A binder for this site on the CENP-V/GFA domain-containing protein had to solve a problem of mixed chemistry. Nonpolar side chains lay among acids, bases and exposed loop backbone, so covering the greasy parts also meant taking water away from groups that needed polar partners. The structures and changes in binding described here were all computed, with none measured experimentally.

Target sequence: MRGGCLCGAVNYQVSGQVRSVVACHCTQCRKASGHYVAATQVRLECLEIQGNDHLKWYHSSATAKRAFCKICGSQLFWAELESADISIMAGSLDNPTGLQLDRQICTDTKGDYYALPHVKIVDQSSL

Starting antibody Fv: VH: EVQLQQSGPELVKPGASVKMSCKASGYTAPFVTIHWVKQKPGQGLEWIGFIYIYDGDAKYNEKFKGKATLTSDKSSSTAYMELSSLTSKDSAVYYCARMTRRTRALEYWGQGTTLTVSS VL: DVLMTQTPLSLPVSLGDQASISCRSSQSLVDFDGITLLEWYLQKPGQSPKLLIYKASNRFSGVPDRFSGSGSGTDFTLKISRVEAEDLGVYYCFQTNYFPLTFGGGTKLEIK

Backbone model:
């Protein structure tokens, strides 16, 4: 499984099992992406990145960070500090992904301009 | 059950550098985030920055950029802070502390490392 | 930077009194998910600080129930219902909503 940013300066490969896709409607996700985000998740050890020098990490809180390509702005990753997992923006994956949107979180802060996707709402704190 | 063990006190001359350590032990090492906090004698607490030991990712208080350098060694689960170009203003106790995801607070503290910069 | 203002700077008490310490932030400490990122720490003489209260009102494990935190937004209070000798020391509030993370200036709780 492979993916990367819009301009190609950052690329990645994923080995092993990936989690189903989760949508997050929290205010941070909306401001970071311009909508809601949809993310899969893998073990950190299963993610290989090329073009790290073009990747910018932003500490969105004392416990979480977000990565984007500093050339084209593509949002790529979300990570909790002290987690052995990393979340990958599903839209940055090359097709075919074999993934499905399974569930959504933080719907109480969704934007007012769209209807929710037709998947279950759960109480989950991580992307 | 997580313990943070800091290196011993340091007595150094102005202009030198010093590197102090904070070793994390317990079931979550090296997957720990270590914050560094300064306390001058008889004064309050000041946040320096943090480092995630596993990957060495660090964030600094802008006030301490150029003064403090945070590094880590994941094989020993140890965070390091180097202070450069020391002056008497750097004499303080320096604490390391672990912030956890559950509380989003500094739950565990090291015992402190006393730095004395003396001419 | 978020300014954290503690009052009083010094709080002399008799054992068994109620004590009340105020902390004000220059910006709201409520994050995007509605969580208030305000903590209280106690530093006893010669010791490292210890966590008392996190997320404004939650007591950390092992903290006696005579300690309580309250407040939201910019105005916060730590109360000690019955001060004991072991409660003496300097209390700090701390915010983790904005970088740089900032402490209040401290409140010394001492015997009158």
């Amino acid at each position: 499984m492979r993916g990367g940013c819009l301009c190609g300066a950052v690329n990645y490969q994923v080995s092993g099992q990936v989690r189903s896709v989760v949508a997050c409607h929290c205010t941070q996700c909306r401001k970071a992406s311009g909508h809601y985000v949809a993310a899969t998740q893998v073990r950190l050890e299963c993610l290989e990145i090329q073009g790290n020098d073009h990747l910018k990490w932003y500490h969105s809180s004392a416990t979480a960070k977000r990565a984007f390509c500093k050339i084209c702005g593509s949002q790529l990753f979300w990570a909790e500090l002290e987690s052995a997992d990393i979340s990958i923006m599903a839209g940055s994956l090359d097709n075919p992904t074999g993934l499905q949107l399974d569930r959504q979180i933080c719907t109480d802060t969704k934007g007012d301009y769209y209807a929710l996707p037709h998947v279950k709402i759960v109480d989950q704190s991580s992307l | 059950e997580v313990q943070l063990q800091q290196s011993g006190p340091e007595l150094v001359k102005p202009g030198a550098s010093v590197k102090m350590s904070c070793k994390a032990s317990g079931y979550t090492a090296p997957f720990v985030t270590i914050h560094w906090v300064k306390q001058k004698p008889g004064q309050g607490l000041e946040w320096i920055g943090f480092i995630y030991i596993y990957d060495g990712d660090a964030k600094y208080n802008e006030k301490f950029k150029g003064k403090a350098t945070l590094t880590s060694d994941k094989s020993s689960s140890t965070a390091y802070m180097e202070l450069s170009s020391l002056t008497s203003k750097d004499s303080a106790v320096y604490y390391c502390a672990r912030m956890t995801r559950r509380t989003r607070a500094l739950e565990y503290w090291g015992q402190g490392t006393t730095l004395t910069v003396s001419s | 930077d978020v300014l954290m203002t503690q009052t009083p700077l010094s709080l002399p008490v008799s054992l068994g009194d109620q004590a009340s310490i105020s902390c004000r932030s220059s910006q709201s400490l409520v994050d995007f998910d509605g969580i208030t990122l305000l903590e209280w720490y106690l530093q006893k003489p010669g010791q490292s600080p210890k966590l008392l209260i996190y997320k404004a009102s939650n007591r950390f494990s092992g903290v006696p129930d005579r300690f309580s935190g309250s407040g939201s937004g910019t105005d916060f209070t730590l109360k000690i219902s019955r001060v004991e000798a072991e409660d003496l020391g300097v209390y700090y509030c701390f915010q983790t909503n904005y970088f740089p993370l900032t402490f209040g200036g401290g409140t010394k709780l001492e015997i009158k």

Binder residues carry H: for the heavy chain or L: for the light, target residues have no prefix, and numbering is sequential along each chain. Each trial was built on, and compared with, the best design so far, called the parent.

Trial 1 made the swap H:Arg101→Ile in CDR-H3. The starting design could not be placed reliably on the target, so the arginine had no assignable contacts. The swap yielded a tighter predicted binder, which became the parent. The isoleucine lay against Glu80 and Glu82. Acidic neighbours might seem to call for arginine, but glutamate also has a nonpolar stem, which a compact hydrocarbon may have fitted better.

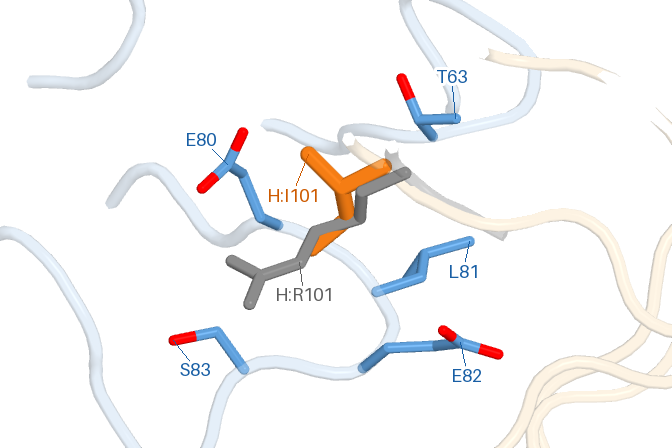
H:Arg101→Ile is shown beside Thr63 and Glu80 through Ser83, with the old side chain gray, the new one orange and target residues blue. Dashes in these pictures mark polar contacts in a single prediction; some don't hold up in repeat predictions, and the text doesn't count them.

Trial 2 introduced H:Tyr52→Trp in CDR-H2, where the tyrosine touched Leu81 and Glu82 and hydrogen-bonded to the Ser83 backbone. Binding was predicted to be greatly improved, and the swap was kept. The pose shifted, setting the tryptophan against Ala64, Lys65, Ala79 and Glu80. In CDR-H1, H:Ala29 reached Glu82 and Ser83 and H:Pro30 reached Leu44, while H:Phe31 left Ala84 and H:Thr33 left Glu82. The broader ring probably found a better seat on the target's strands.

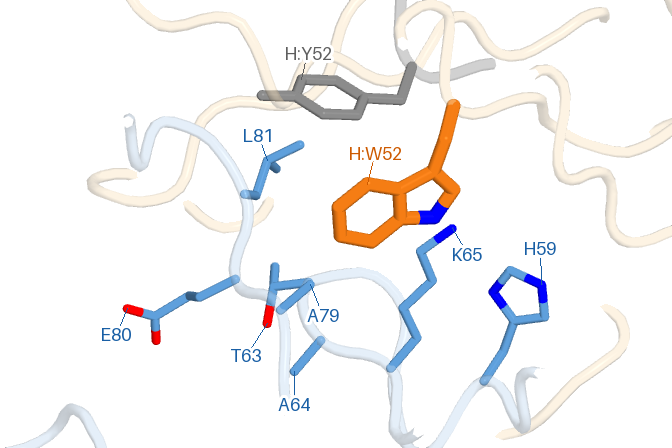
H:Tyr52→Trp is shown among target residues including Ala64, Lys65, Ala79 and Glu80.

Trial 3 combined H:Thr33→Ser/H:Asp57→Glu/L:Phe32→Leu. The threonine touched Leu81, and the CDR-L1 phenylalanine touched the helical residues Thr27 and Gln28. The CDR-H2 aspartate rested on Trp57, hydrogen-bonded to His59 and formed a salt bridge with Lys65. This form was modelled to grip the target about as tightly, and the parent stayed. Serine and leucine preserved the old contacts, whereas glutamate retained only Trp57. New packing of H:Trp52 on His59 and H:Met99 on Thr63 may have offset the lost polar bonds.

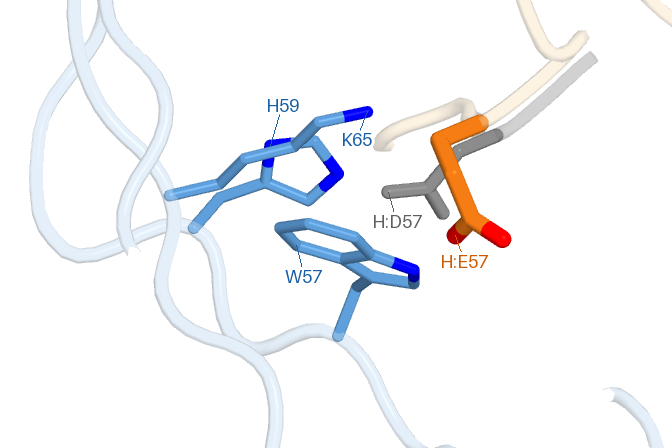
H:Asp57→Glu is shown with the target's Trp57, His59 and Lys65.

Trial 4 applied H:Asp57→Tyr alone, replacing the same partner of Trp57, His59 and Lys65. The predicted effect was strongly unfavorable for binding, and the swap was dropped. Tyrosine lay against Trp57 and His59 and hydrogen-bonded to the Trp57 backbone, but the salt bridge disappeared and L:Phe99 lost Ala62. Since the glutamate variant had tolerated losing that bridge, the likelier cause was the ring's bulk or the removal of negative charge near Lys65.

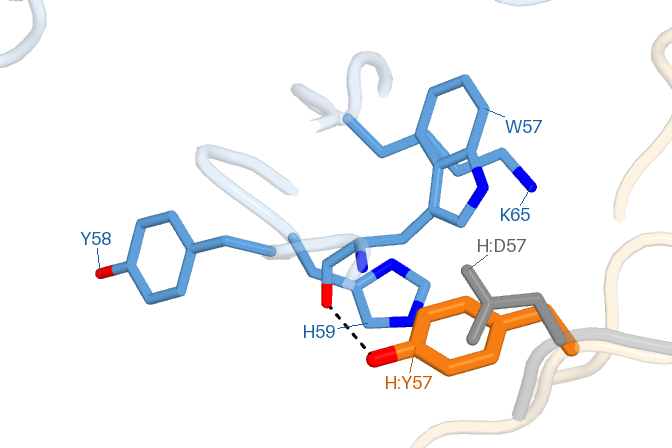
H:Asp57→Tyr is shown with the target's Trp57, Tyr58, His59 and Lys65.

Trial 5 tested H:Met99→Val in CDR-H3, where methionine spanned Ala62 and Leu81. The swap yielded a looser predicted binder and was not kept. Valine still met Leu81 but no longer reached Ala62, and L:Phe99 lost that alanine too. A short, branched side chain apparently could not link the target's loops as the long, flexible methionine had.

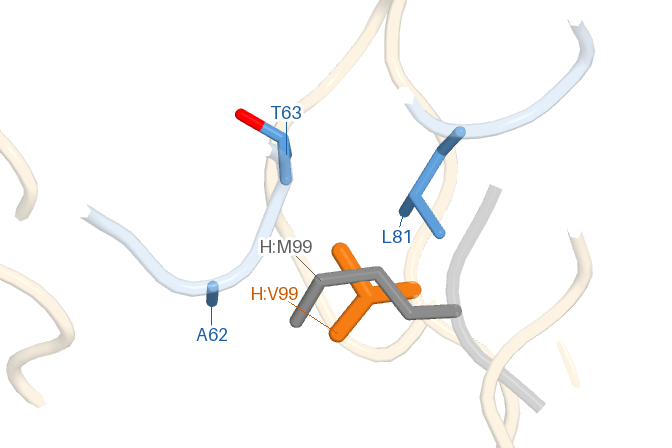
H:Met99→Val is shown near Ala62, Thr63 and Leu81.

Trial 6 made H:Tyr54→Leu/H:Asp55→Lys/H:Ile101→Leu. The tyrosine touched Leu44, and the aspartate formed a salt bridge with Lys65. The isoleucine contacted Thr63, Glu80 and Glu82, its backbone hydrogen-bonding to Glu82. Binding was expected to be severely compromised, so the parent stood. The variant had no dependable pose from which to read contacts. Repulsion between the new lysine and Lys65 was a plausible cause, though the leucine swaps could also have contributed.

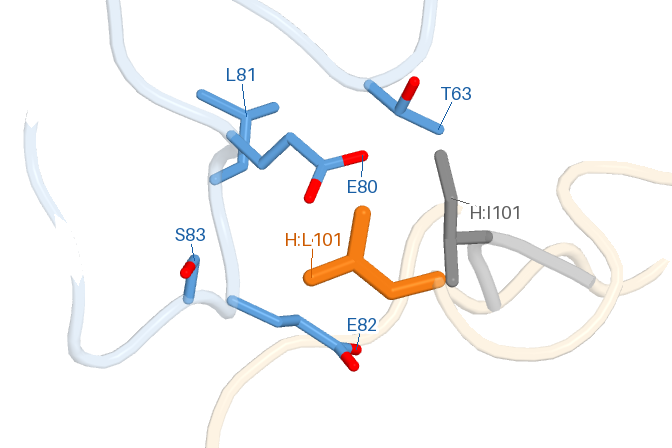
H:Ile101→Leu is shown with Thr63 and Glu80 through Ser83.

Trial 7 introduced H:Phe31→Lys in CDR-H1. The phenylalanine sat among Leu44, Ala79, Glu80, Leu81 and Ser83, and its backbone hydrogen-bonded to that of Glu82. The lysine form was predicted to grip far less tightly and was discarded. It could not be positioned on the target with confidence. Lysine probably gave up the ring's packing while bringing a charge into a partly nonpolar hollow.

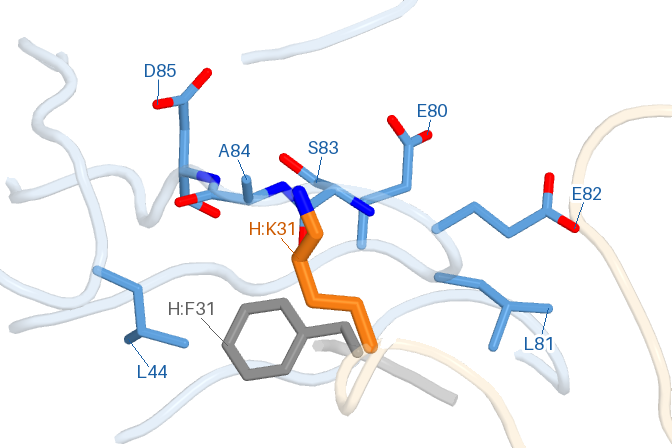
H:Phe31→Lys is shown near Leu44 and Glu80 through Asp85, with the variant laid onto the parent's pose.

Trial 8 combined H:Trp52→Tyr/H:Thr100→Ser/L:Phe32→Tyr. The tryptophan covered Ala64, Lys65, Ala79 and Glu80, the threonine only grazed Leu81 and Glu82, and the phenylalanine met Thr27 and Gln28. The computed effect on binding was strongly unfavorable, leaving the parent in place. H:Tyr52 returned to Leu81 and the Ser83 backbone, and H:Ala29 and H:Pro30 lost the contacts gained in trial 2. H:Ser100 remained marginal, while L:Tyr32 added Lys31. Given trial 2, removing the tryptophan was the likeliest cause.

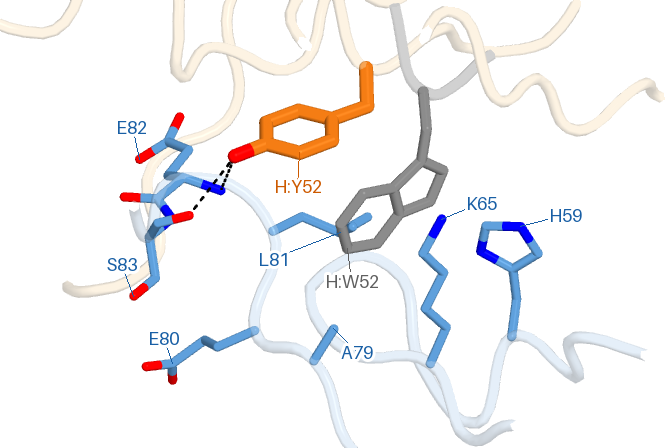
H:Trp52→Tyr is shown with His59, Lys65 and Ala79 through Ser83.

Trial 9 made H:Asp55→Gln, exchanging a CDR-H2 salt-bridge partner of Lys65 for a neutral amide. This yielded a much looser predicted binder, which was set aside. Glutamine found no steady contact and the pose shifted, separating H:Ala29 from Ser83, H:Phe31 from Glu80 and H:Trp52 from Ala79. The charge pair seemed to help hold the neighbouring packing in register, a reading also consistent with trial 6.

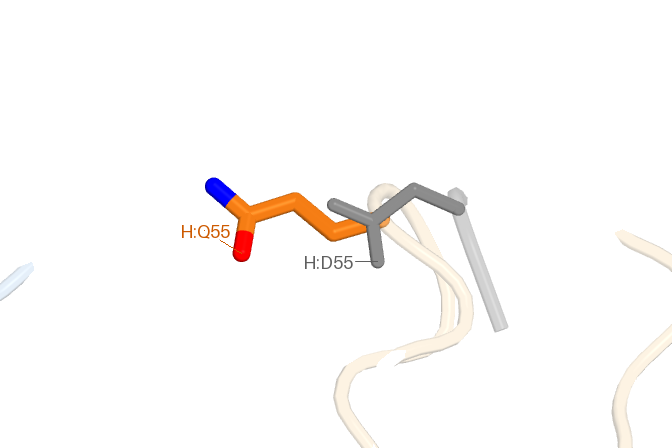
H:Asp55→Gln is shown with the parent laid onto the new pose and no target residue close enough to draw.

Trial 10 tested H:Pro30→Asn in CDR-H1, where proline rested against Leu44 and Ala84. Binding was predicted to be badly compromised, and the proline stayed. Asparagine merely brushed Glu82, and H:Ala29 came away from Glu82 and Ser83, although H:Trp52 gained His59. Proline may have supplied both a nonpolar surface and a backbone restraint that shaped the loop.

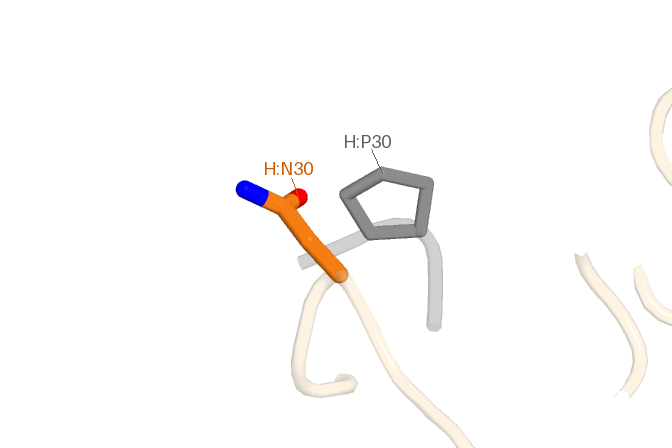
H:Pro30→Asn is shown with the parent superimposed on the new pose, without any target residue in drawing range.

Trial 11 applied H:Phe50→Leu to a CDR-H2 ring that lay against His59. The leucine form was modelled to hold the target far less tightly and was not carried forward. The binder adopted a different pose, with leucine on Ala62. A flat aromatic face against histidine may have helped set the orientation in a way that hydrophobicity alone could not.

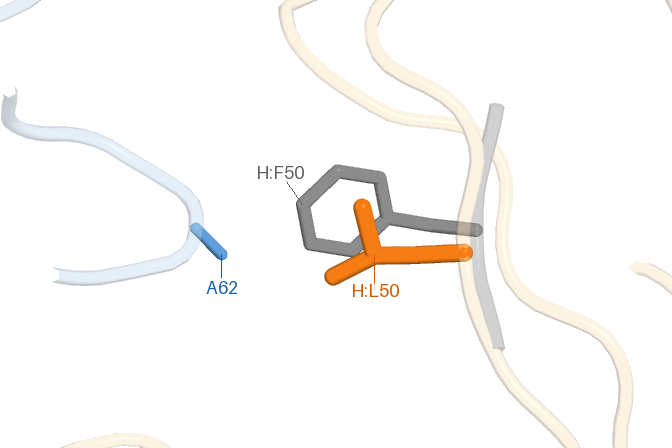
H:Phe50→Leu is shown beside Ala62, with the parent laid onto the new pose.

Trial 12 made H:Val32→Phe/H:Asp57→Asn/H:Arg104→Phe. The valine scarcely reached Leu81, the aspartate engaged Trp57, His59 and Lys65, and the CDR-H3 arginine leaned on Thr63. The predicted effect was highly unfavorable for binding, and the parent was retained. No reliable pose emerged, so contacts could not explain the result. Neutralizing H:Asp57 was one candidate, echoing trial 4, but either new ring might also have crowded the interface.

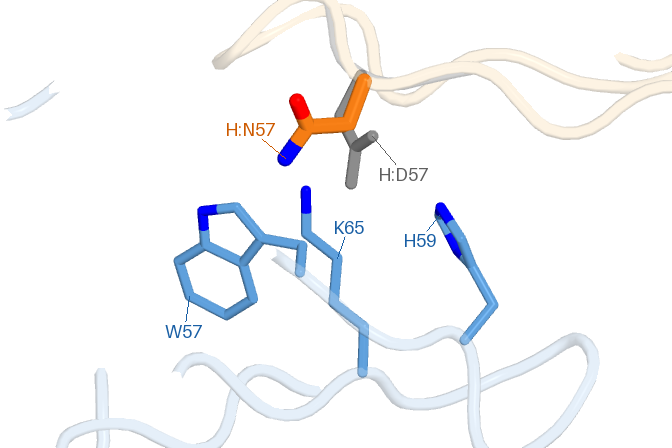
H:Asp57→Asn is shown with the target's Trp57, His59 and Lys65, the variant laid onto the parent's pose.

Trial 13 combined H:Phe31→Trp/H:Arg104→Glu/L:Phe32→Tyr. H:Phe31 lay between Leu44 and the stretch from Ala79 to Ser83, the arginine touched Thr63, and L:Phe32 touched Thr27 and Gln28. Together the swaps yielded a tighter predicted binder, which became the parent. H:Trp31 kept the backbone bond to Glu82, traded Glu80 for Lys65 and added a hydrogen bond to the Asp85 backbone. The other swapped positions kept their partners, while H:Trp52 gained Thr63 and lost Ala79. Tryptophan's ring NH, a donor that phenylalanine lacks, offered a plausible reason, but its effect was not separated from the charge reversal or the new tyrosine.

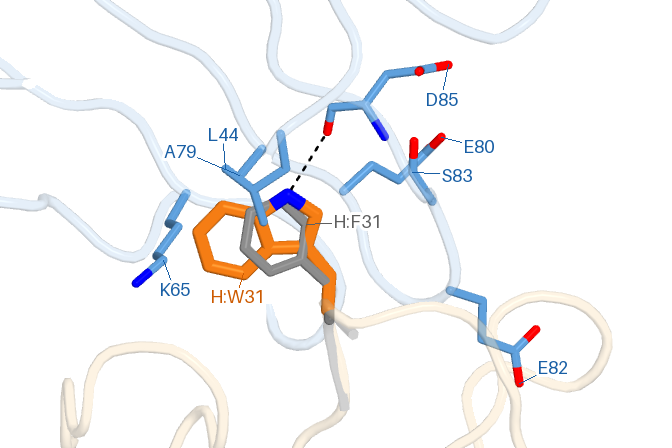
H:Phe31→Trp is shown among target residues including Leu44, Lys65, Glu82 and Asp85.

Trial 14 introduced H:Trp31→Phe/H:Val32→Leu/H:Trp52→Tyr. H:Trp31 held the contacts just described, and the valine skimmed Leu81. H:Trp52 hydrogen-bonded to His59 and touched Thr63, Ala64, Lys65, Glu80 and Leu81. Binding was predicted to be compromised, and the parent stayed. H:Phe31 preserved the packing but lacked the Asp85 bond, H:Leu32 reached Glu82, and H:Tyr52 retained only Lys65. The smaller rings probably cost more than leucine added, although the individual shares were unresolved.

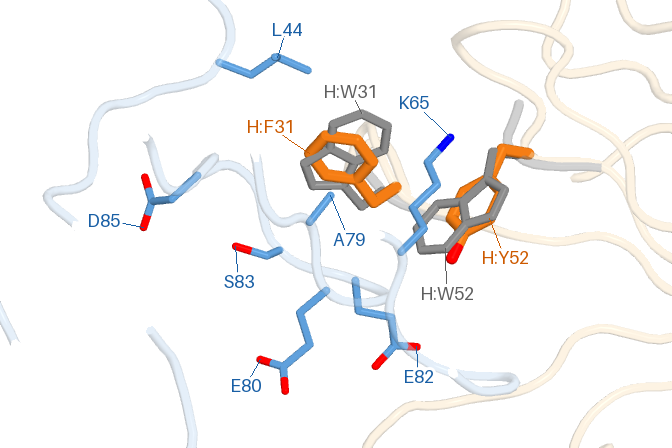
H:Trp31→Phe/H:Trp52→Tyr is shown among target residues including Leu44, Lys65, Glu80 and Asp85.

The best design overall came from trial 13. It carried H:Phe31→Trp/H:Tyr52→Trp/H:Arg101→Ile/H:Arg104→Glu/L:Phe32→Tyr, had a confidently modelled interface and was predicted to bind far better than the start.

Final sequence: VH: EVQLQQSGPELVKPGASVKMSCKASGYTAPWVTIHWVKQKPGQGLEWIGFIWIYDGDAKYNEKFKGKATLTSDKSSSTAYMELSSLTSKDSAVYYCARMTIRTEALEYWGQGTTLTVSS VL: DVLMTQTPLSLPVSLGDQASISCRSSQSLVDYDGITLLEWYLQKPGQSPKLLIYKASNRFSGVPDRFSGSGSGTDFTLKISRVEAEDLGVYYCFQTNYFPLTFGGGTKLEIK

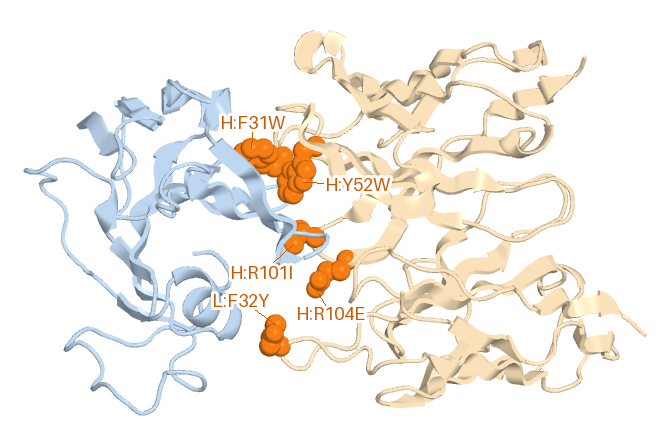
The whole final complex is shown with the target pale blue, the binder pale orange and side chains that differ from the start as orange spheres.

For this target, the predictions favored a heavy-chain aromatic core with acids beside Lys65. Tryptophan at H:52, spread across the strands, had the clearest support. H:31 called for an aromatic ring near Leu44 and Leu81, with tryptophan favored as part of a combination. Around them, the preferred side chains were a rigid proline at H:30, phenylalanine against His59 at H:50, a long nonpolar methionine at H:99 and isoleucine over arginine at H:101. Aspartate suited H:55, and an acid suited H:57, where glutamate was tolerated alongside other swaps. L:32 kept its helix contacts with every side chain tried there, and the separate value of H:Glu104 remained unknown.

The predictions argued against removing negative charge near Lys65, placing lysine at H:31, replacing the proline with asparagine, or shrinking the side chains at H:50, H:52 and H:99. They favored close nonpolar packing that still gave the target's loop backbone, at Glu82 and nearby Asp85 on the adjoining strand, partners for hydrogen bonding.